Biochemist: Which surface of B-cell lymphoma/leukemia 10 (BCL10) does this nanobody cover? Both chains are numbered sequentially, without an antibody scheme.

Target: MEPTALSLTEEDLTEVKKDALENLRVYLCEKIIAERHFDHLRAKKILSREDTEEISCRTSSRKRAGKLLDYLQENPKGLDTLVESIRREKTQNFLIQKITDEVLKLRNIKLEHLKGKAS

Starting nanobody: EVQLVESGGGLVQPGGSLTLSCAASGSTFSTLNMAWYRQAPGKKRELVAEIFSSGLIIYMDSVKGRFTISRDNAKNSVYLQMNSLRAEDTAVYYCAASKFTRDEYEPDHWGQGTLVTVSS

Modelled complex:
């Protein structure tokens, strides 16, 4: 059996990223400053102007971050583009490692389930 | 101790292609975040592309669509496929590695660099 050469599809990776955002929701809502990411996310067509207005209407930083995450979870490129924005902004790069660790964990769990199916 | 060795640099005509390779020594390669940086004469070293241990990838805007970063954990290697090369891509390209990302992210390990020259 060719167990792992083709282990995760794009659909699998999209689900992993969506799950990672949800697992990290409390942490990210505490740390992300949503407004800092609007320009990059708009330039990459992840958010519309209307989306940024809807986020900005939330009354606390935590609520604005939560609404941002809601939009990112609905876009297959949402997490990747957020990571790009964090890296470019340079002041919260520690968030990238937290995100990277969670995505890796969930990728490995999904790979183990696929390998278990093959045996 | 992680050691990084780049290869694949050379002289290429505009519009051409080149593949850079970086071999890492160490049993922990699969947990490293790997990157390619470049430094053109008289310029600061800049991030070109980064591939995290998770498989997440970042590109600088000027290379997106032309360059592809990839990694092979079984071979402890990271690659940069460079297509549609331009004169402004001329630089020394460095492989870099980090286990952690901090507020002022800097790679923990650097290779010696490989020269890419794009000239007609």
């Amino acid at each position: 059996m060719e167990p792992t050469a083709l282990s995760l599809t794009e659909e699998d990776l999209t689900e992993v990223k969506k799950d990672a955002l949800e697992n990290l929701r409390v942490y990210l809502c505490e740390k992300i400053i949503a407004e800092r990411h609007f320009d990059h996310l708009r330039a990459k067509k992840i958010l519309s102007r209307e989306d940024t207005e809807e986020i900005s209407c939330r009354t606390s930083s935590r609520k604005r971050a939560g609404k941002l995450l809601d939009y990112l979870q609905e876009n297959p490129k949402g997490l990747d583009t957020l990571v790009e924005s964090i890296r470019r902004e340079k002041t919260q790069n520690f968030l990238i490692q937290k995100i990277t660790d969670e995505v890796l964990k969930l990728r490995n769990i999904k790979l183990e389930h696929l390998k278990g199916k093959a045996s | 101790e992680v050691q990084l060795v780049e290869s694949g640099g050379g002289l290429v005509q505009p519009g051409g292609s080149l593949t850079l390779s970086c071999a890492a020594s160490g049993s922990t390669f699969s947990t490293l975040n790997m990157a390619w940086y470049r430094q053109a004469p008289g310029k600061k070293r800049e991030l070109v592309a980064e591939i995290f241990s998770s498989g997440l990838i970042i590109y600088m805007d000027s290379v997106k669509g032309r360059f592809t970063i990839s990694r092979d954990n079984a071979k402890n290697s990271v690659y940069l496929q460079m297509n549609s090369l331009r004169a402004e891509d001329t630089a020394v390209y460095y492989c870099a590695a980090s286990k952690f990302t901090r507020d002022e992210y800097e790679p923990d390990h650097w290779g010696q660099g490989t020269l890419v020259t794009v000239s007609s």

Structural biologist: A mostly helical face and an adjoining loop. The structures and the direction of each binding effect are computed, without experimental confirmation. Binder Tyr37, Leu47 and Glu50 surround target Arg87, CDR2 lies against the helices, and CDR3 reaches target Asn93.

Biochemist: What does Gly55Leu/Phe100Pro do to the binder?

Structural biologist: It is predicted to be very harmful. Gly55 has no steady contact and Phe100 only grazes target Gln97, so lost contacts do not explain why the variant cannot be placed reliably.

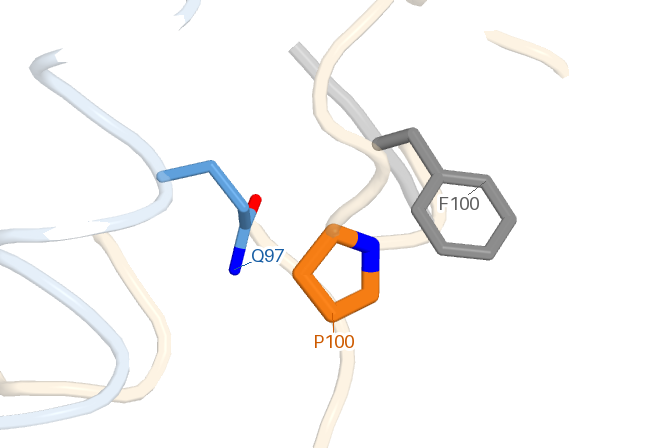
Phe100Pro near target Gln97, with the old side chain gray, the new one orange and target residues blue. These views use one predicted model apiece and draw its polar contacts as dashes; the description keeps to bonds found in a majority of the models.

Biochemist: And Phe52Tyr/Ser54Gln?

Structural biologist: The modelled interaction gets much weaker. Phe52 rests against target Val83, Ile96 and Thr100, and Ser54 against target Thr100, Val103 and Leu104. An added hydroxyl may suit that largely nonpolar surface poorly, but the variant's placement is uncertain.

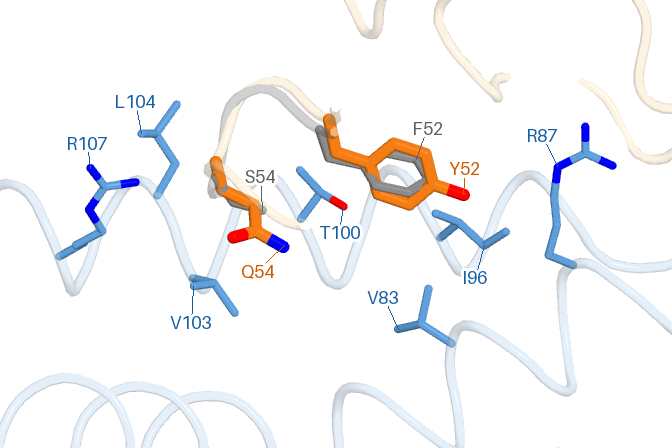
Phe52Tyr/Ser54Gln with target Val83, Ile96, Thr100 and Leu104.

Biochemist: How about Ser54Lys/Thr101Ser?

Structural biologist: It is far inferior by the score, with no dependable pose. Thr101 only brushes target Phe94, so I suspect the positive charge replacing the packed Ser54.

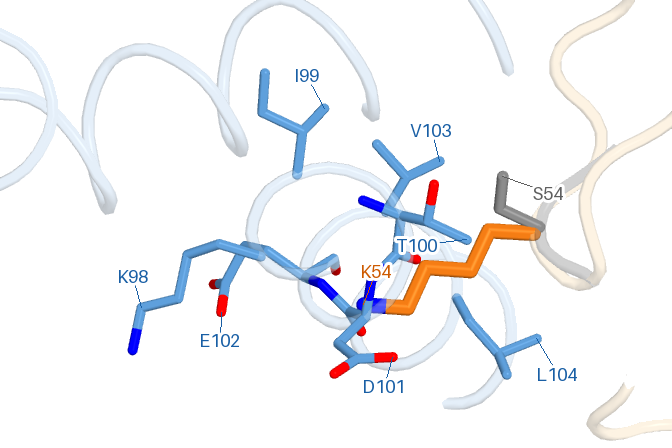
Ser54Lys overlaid on the parent's pose, near target Thr100, Val103 and Leu104.

Biochemist: What happens with Ser98Ile/Phe100Pro?

Structural biologist: The pair is predicted to be deleterious. Neither original residue engages the target much, and the new complex is too uncertain to reveal a cause.

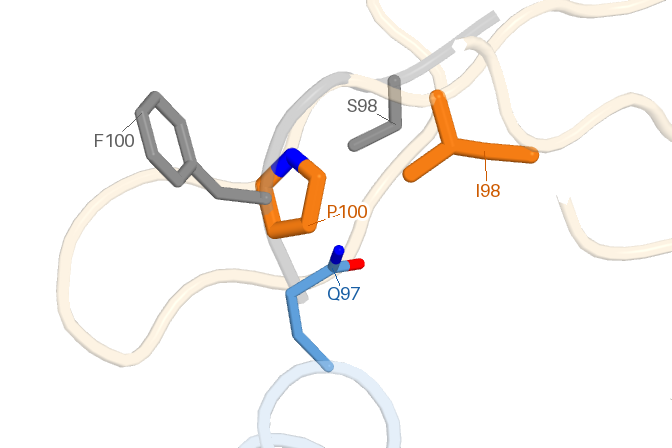
Ser98Ile/Phe100Pro with target Gln97.

Biochemist: And Asn33Thr/Asp103Tyr?

Structural biologist: That is predicted to be strongly deleterious. Asn33 hydrogen-bonds to target Gln97, and Asp103's backbone to target Asn93. Shorter threonine or bulky tyrosine could disturb these bonds, although no clear pose emerges.

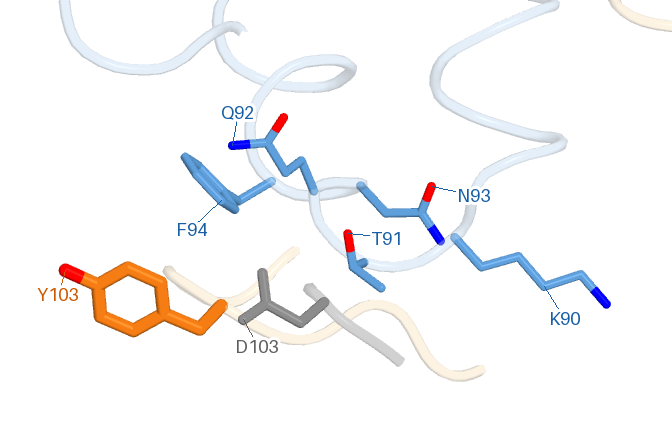
Asp103Tyr beside target Gln92, Asn93 and Phe94.

Biochemist: What of Ser54Ala/Phe100Pro?

Structural biologist: By the score it is greatly inferior, and its position is unresolved. Alanine removes a hydroxyl beside the target helix while proline restricts CDR3; either could matter.

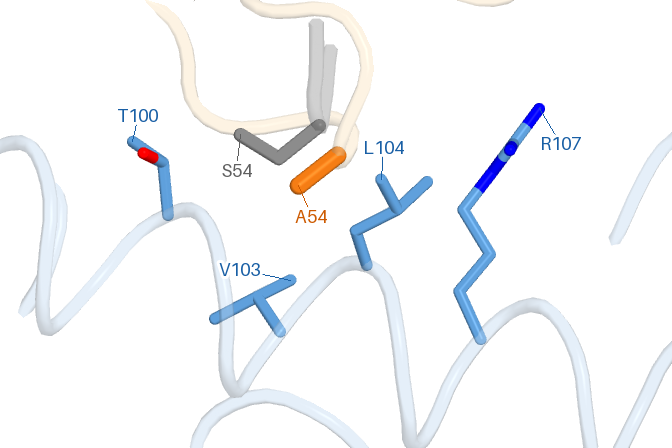
Ser54Ala with target Thr100, Val103 and Leu104.

Biochemist: How does Ser54Glu/Gly55Leu fare?

Structural biologist: It is predicted to be beneficial and becomes the parent sequence. Glu54 trades serine's packing for a salt bridge to target Arg107. Unlike glycine, Leu55 nestles against target Leu13, Val103 and Arg107, and its backbone hydrogen-bonds to target Lys17. Binder Ser53 and Leu56 also gain packing, on target Leu104 and Thr100 respectively. Leu55 appears in the first trial too, so its value seems to depend on the accompanying change.

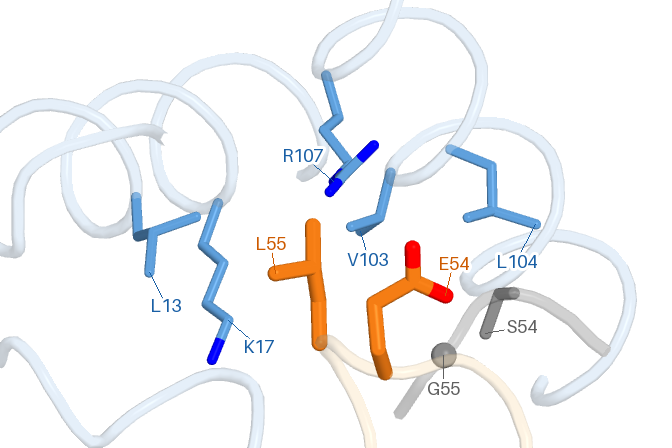
Ser54Glu/Gly55Leu near target Leu13, Lys17, Val103 and Arg107, with the old binder overlaid on the new pose.

Biochemist: From that parent, what does Ser53Met/Leu55Glu do?

Structural biologist: It makes the modelled interaction far weaker, leaving no convincing pose. Methionine may crowd target Leu104 where serine fits, and glutamate brings charge to leucine's largely nonpolar site.

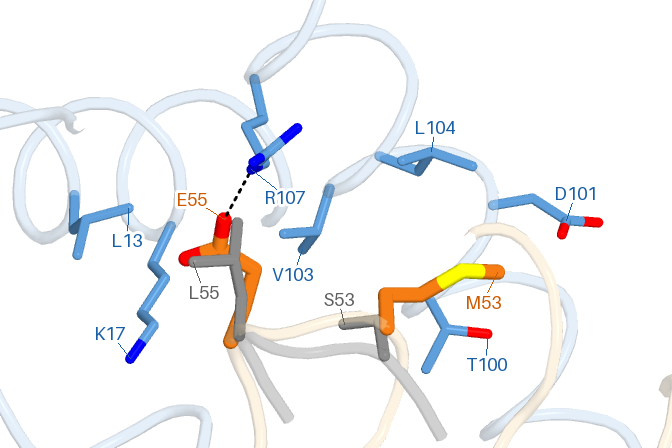
Ser53Met/Leu55Glu with target Leu13, Val103 and Leu104.

Biochemist: And Leu55Ile/Leu56Asp?

Structural biologist: This trial is predicted to be very harmful. Isoleucine branches nearer the backbone, and aspartate puts charge where Leu56 meets target Thr100. Either might spoil the packing, but the new contacts are unknown.

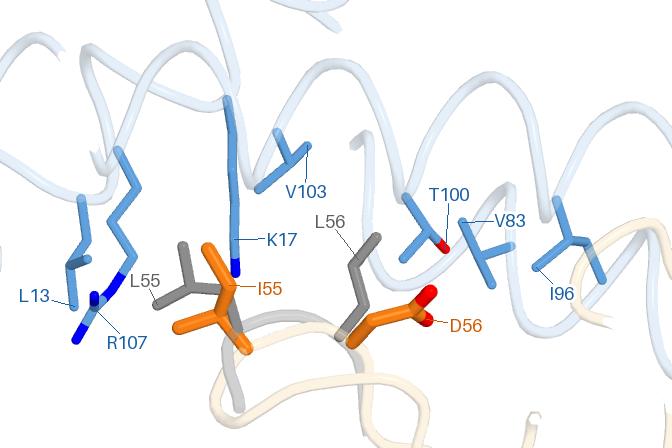
Leu55Ile/Leu56Asp overlaid on the parent's pose, near target Leu13, Thr100 and Val103.

Biochemist: What about Leu55Glu/Asp103Tyr?

Structural biologist: It is far inferior by the score and cannot be positioned confidently. Leucine's hydrophobic packing is probably lost, and tyrosine may disturb Asp103's backbone bonds to target Gln92 and Asn93.

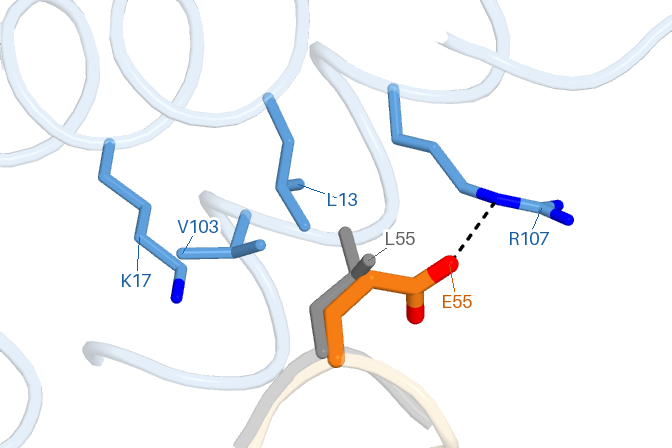
Leu55Glu with target Leu13, Lys17, Val103 and Arg107.

Biochemist: And Phe52Gly/Leu55Phe?

Structural biologist: The modelled interaction weakens sharply, with no trustworthy pose. Glycine removes the ring lying against target Val83, Ile96 and Thr100, while phenylalanine may be too large for Leu55's site.

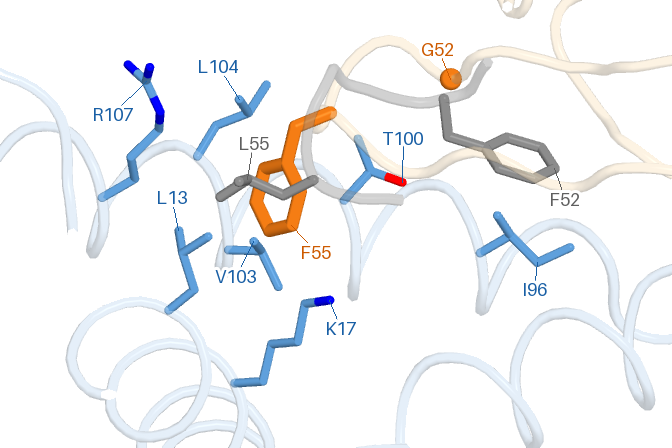
Phe52Gly/Leu55Phe overlaid on the parent's pose, near target Leu13, Ile96 and Thr100.

Biochemist: What comes of Leu32Tyr/Phe100Pro?

Structural biologist: It is predicted to be helpful, and both changes carry forward. Neither residue at binder position 32 touches the target steadily. In this parent Phe100 contacts target Asn93 and Ile96, whereas Pro100 sits against target Gln97. Binder Asp103 and Tyr105 gain hydrogen bonds to the backbones of target Gln92 and Lys90. Proline may shape CDR3 usefully here, though its earlier pairings lose and Tyr32 could contribute indirectly.

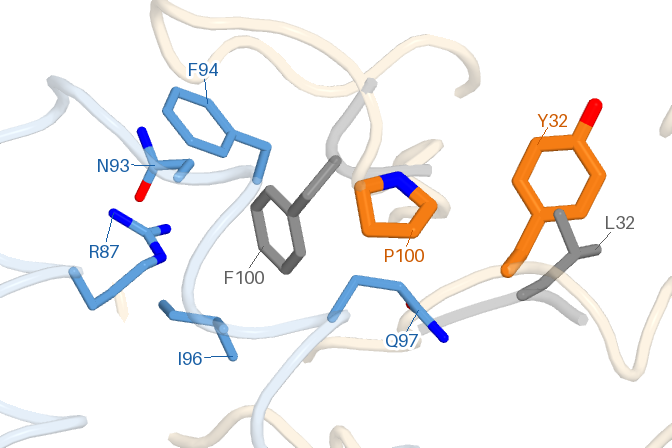
Leu32Tyr/Phe100Pro with target Asn93, Ile96 and Gln97.

Biochemist: And Ser98Ile/Glu104Asp?

Structural biologist: The modelled interaction gets stronger, making this the parent sequence. Ile98 skims target Asn93, where serine has no steady contact. Glu104 only grazes target Lys90 and Asn93, but Asp104 bonds to that asparagine through its backbone. Binder Tyr105 gains packing on target Thr91 and hydrogen bonds to the backbones of target Thr91 and Asn93, while the bonds gained in the previous trial disappear. The loop seems to settle differently, though neither change can be credited alone.

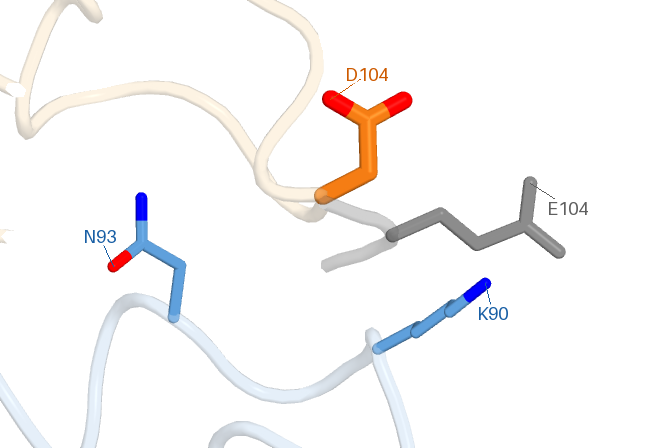
Glu104Asp with target Lys90 and Asn93.

Biochemist: How does Asp103Gly/Tyr105His compare?

Structural biologist: It is predicted to be highly deleterious. Gly103 keeps the backbone bond to target Gln92 but loses that to Asn93. His105 retains much of tyrosine's packing and hydrogen-bonds to target Asn93, yet loses contact with target Thr91 and the bonds to the target backbone. Gains elsewhere, including binder Phe52 against target Val83, apparently cannot offset a shorter side chain and a looser loop.

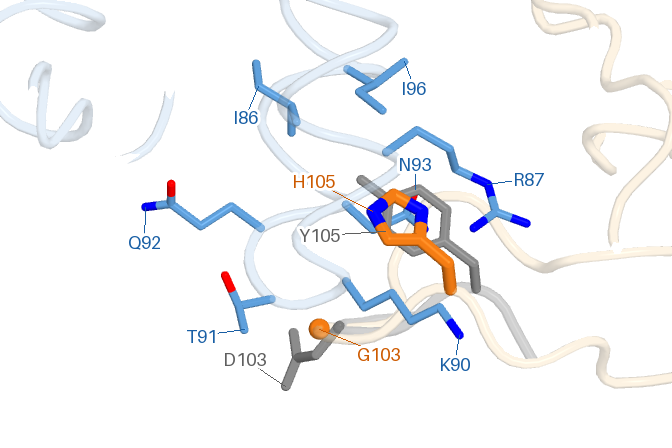
Asp103Gly/Tyr105His with target Arg87, Thr91, Gln92 and Asn93.

Biochemist: What about Glu54Tyr/Leu55Ile?

Structural biologist: By the score it is much inferior, and its placement is doubtful. Tyrosine cannot replace the salt bridge to target Arg107, and isoleucine may fit leucine's site poorly.

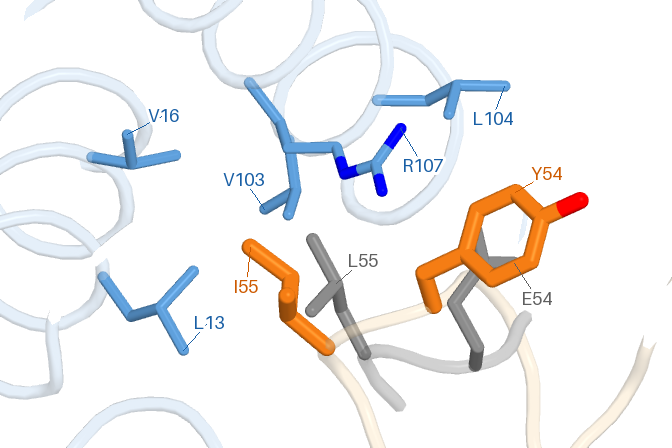
Glu54Tyr/Leu55Ile with target Leu13, Val103 and Arg107.

Biochemist: And Glu54Lys/Leu56Ala?

Structural biologist: That is predicted to be severely harmful, without a reliable pose. Lysine probably repels target Arg107, and alanine lacks the reach of Leu56, which now contacts target Leu79, Ile99 and Thr100.

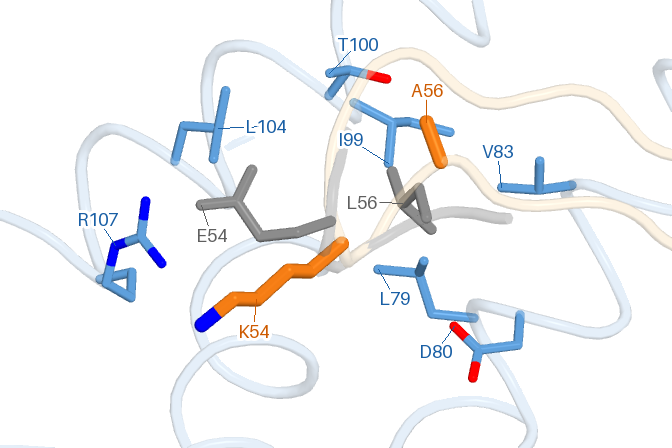
Glu54Lys/Leu56Ala overlaid on the parent's pose, near target Leu79, Ile99, Thr100 and Arg107.

Biochemist: What does Glu50Gln/Phe52Ala do?

Structural biologist: The modelled interaction becomes far weaker. Glutamine lacks the charge that pairs with target Arg87, and alanine lacks the ring covering target Ile96. The geometry is uncertain, and either loss could be responsible.

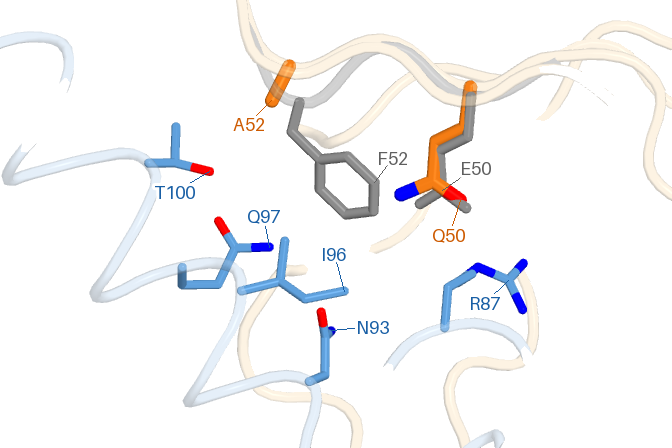
Glu50Gln/Phe52Ala overlaid on the parent's pose, near target Arg87 and Ile96.

Biochemist: Which design is best overall?

Structural biologist: The one carrying Leu32Tyr/Ser54Glu/Gly55Leu/Ser98Ile/Phe100Pro/Glu104Asp. It is far superior to the start by the score, with a confidently predicted interface.

Its sequence: EVQLVESGGGLVQPGGSLTLSCAASGSTFSTYNMAWYRQAPGKKRELVAEIFSELLIIYMDSVKGRFTISRDNAKNSVYLQMNSLRAEDTAVYYCAAIKPTRDDYEPDHWGQGTLVTVSS

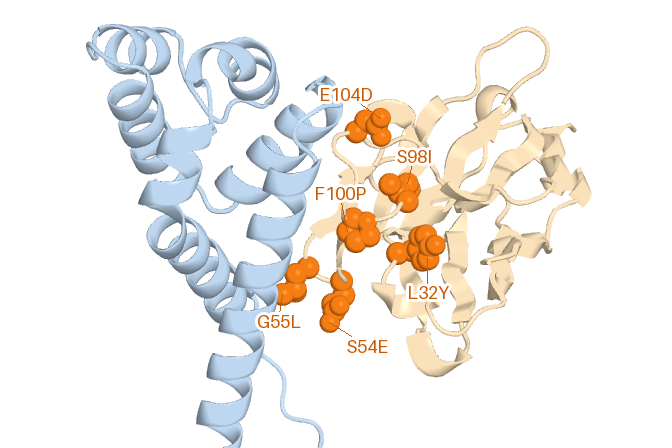
The final complex, with the target pale blue, the binder pale orange and side chains differing from the start as orange spheres.

Biochemist: So what does this target want from a binder?

Structural biologist: The predictions favor acidic partners for its arginines: binder Glu50 for target Arg87, supported by binder Tyr37 and Leu47, and binder Glu54 for target Arg107. Along the helices they favor hydrophobic packing from binder Phe52, Leu55, Leu56 and Ile58, with small Ser53 alongside. In CDR3 they favor a backbone that hydrogen-bonds to target Gln92 and Asn93, seen with binder Pro100, Asp103 and Asp104, and a tyrosine at 105 that reaches the target backbone.

They disfavor lysine at binder position 54, acidic residues at 55 or 56, removing the ring at 52, and glycine or tyrosine at 103. Because every trial pairs its changes, these preferences for individual positions remain inferences.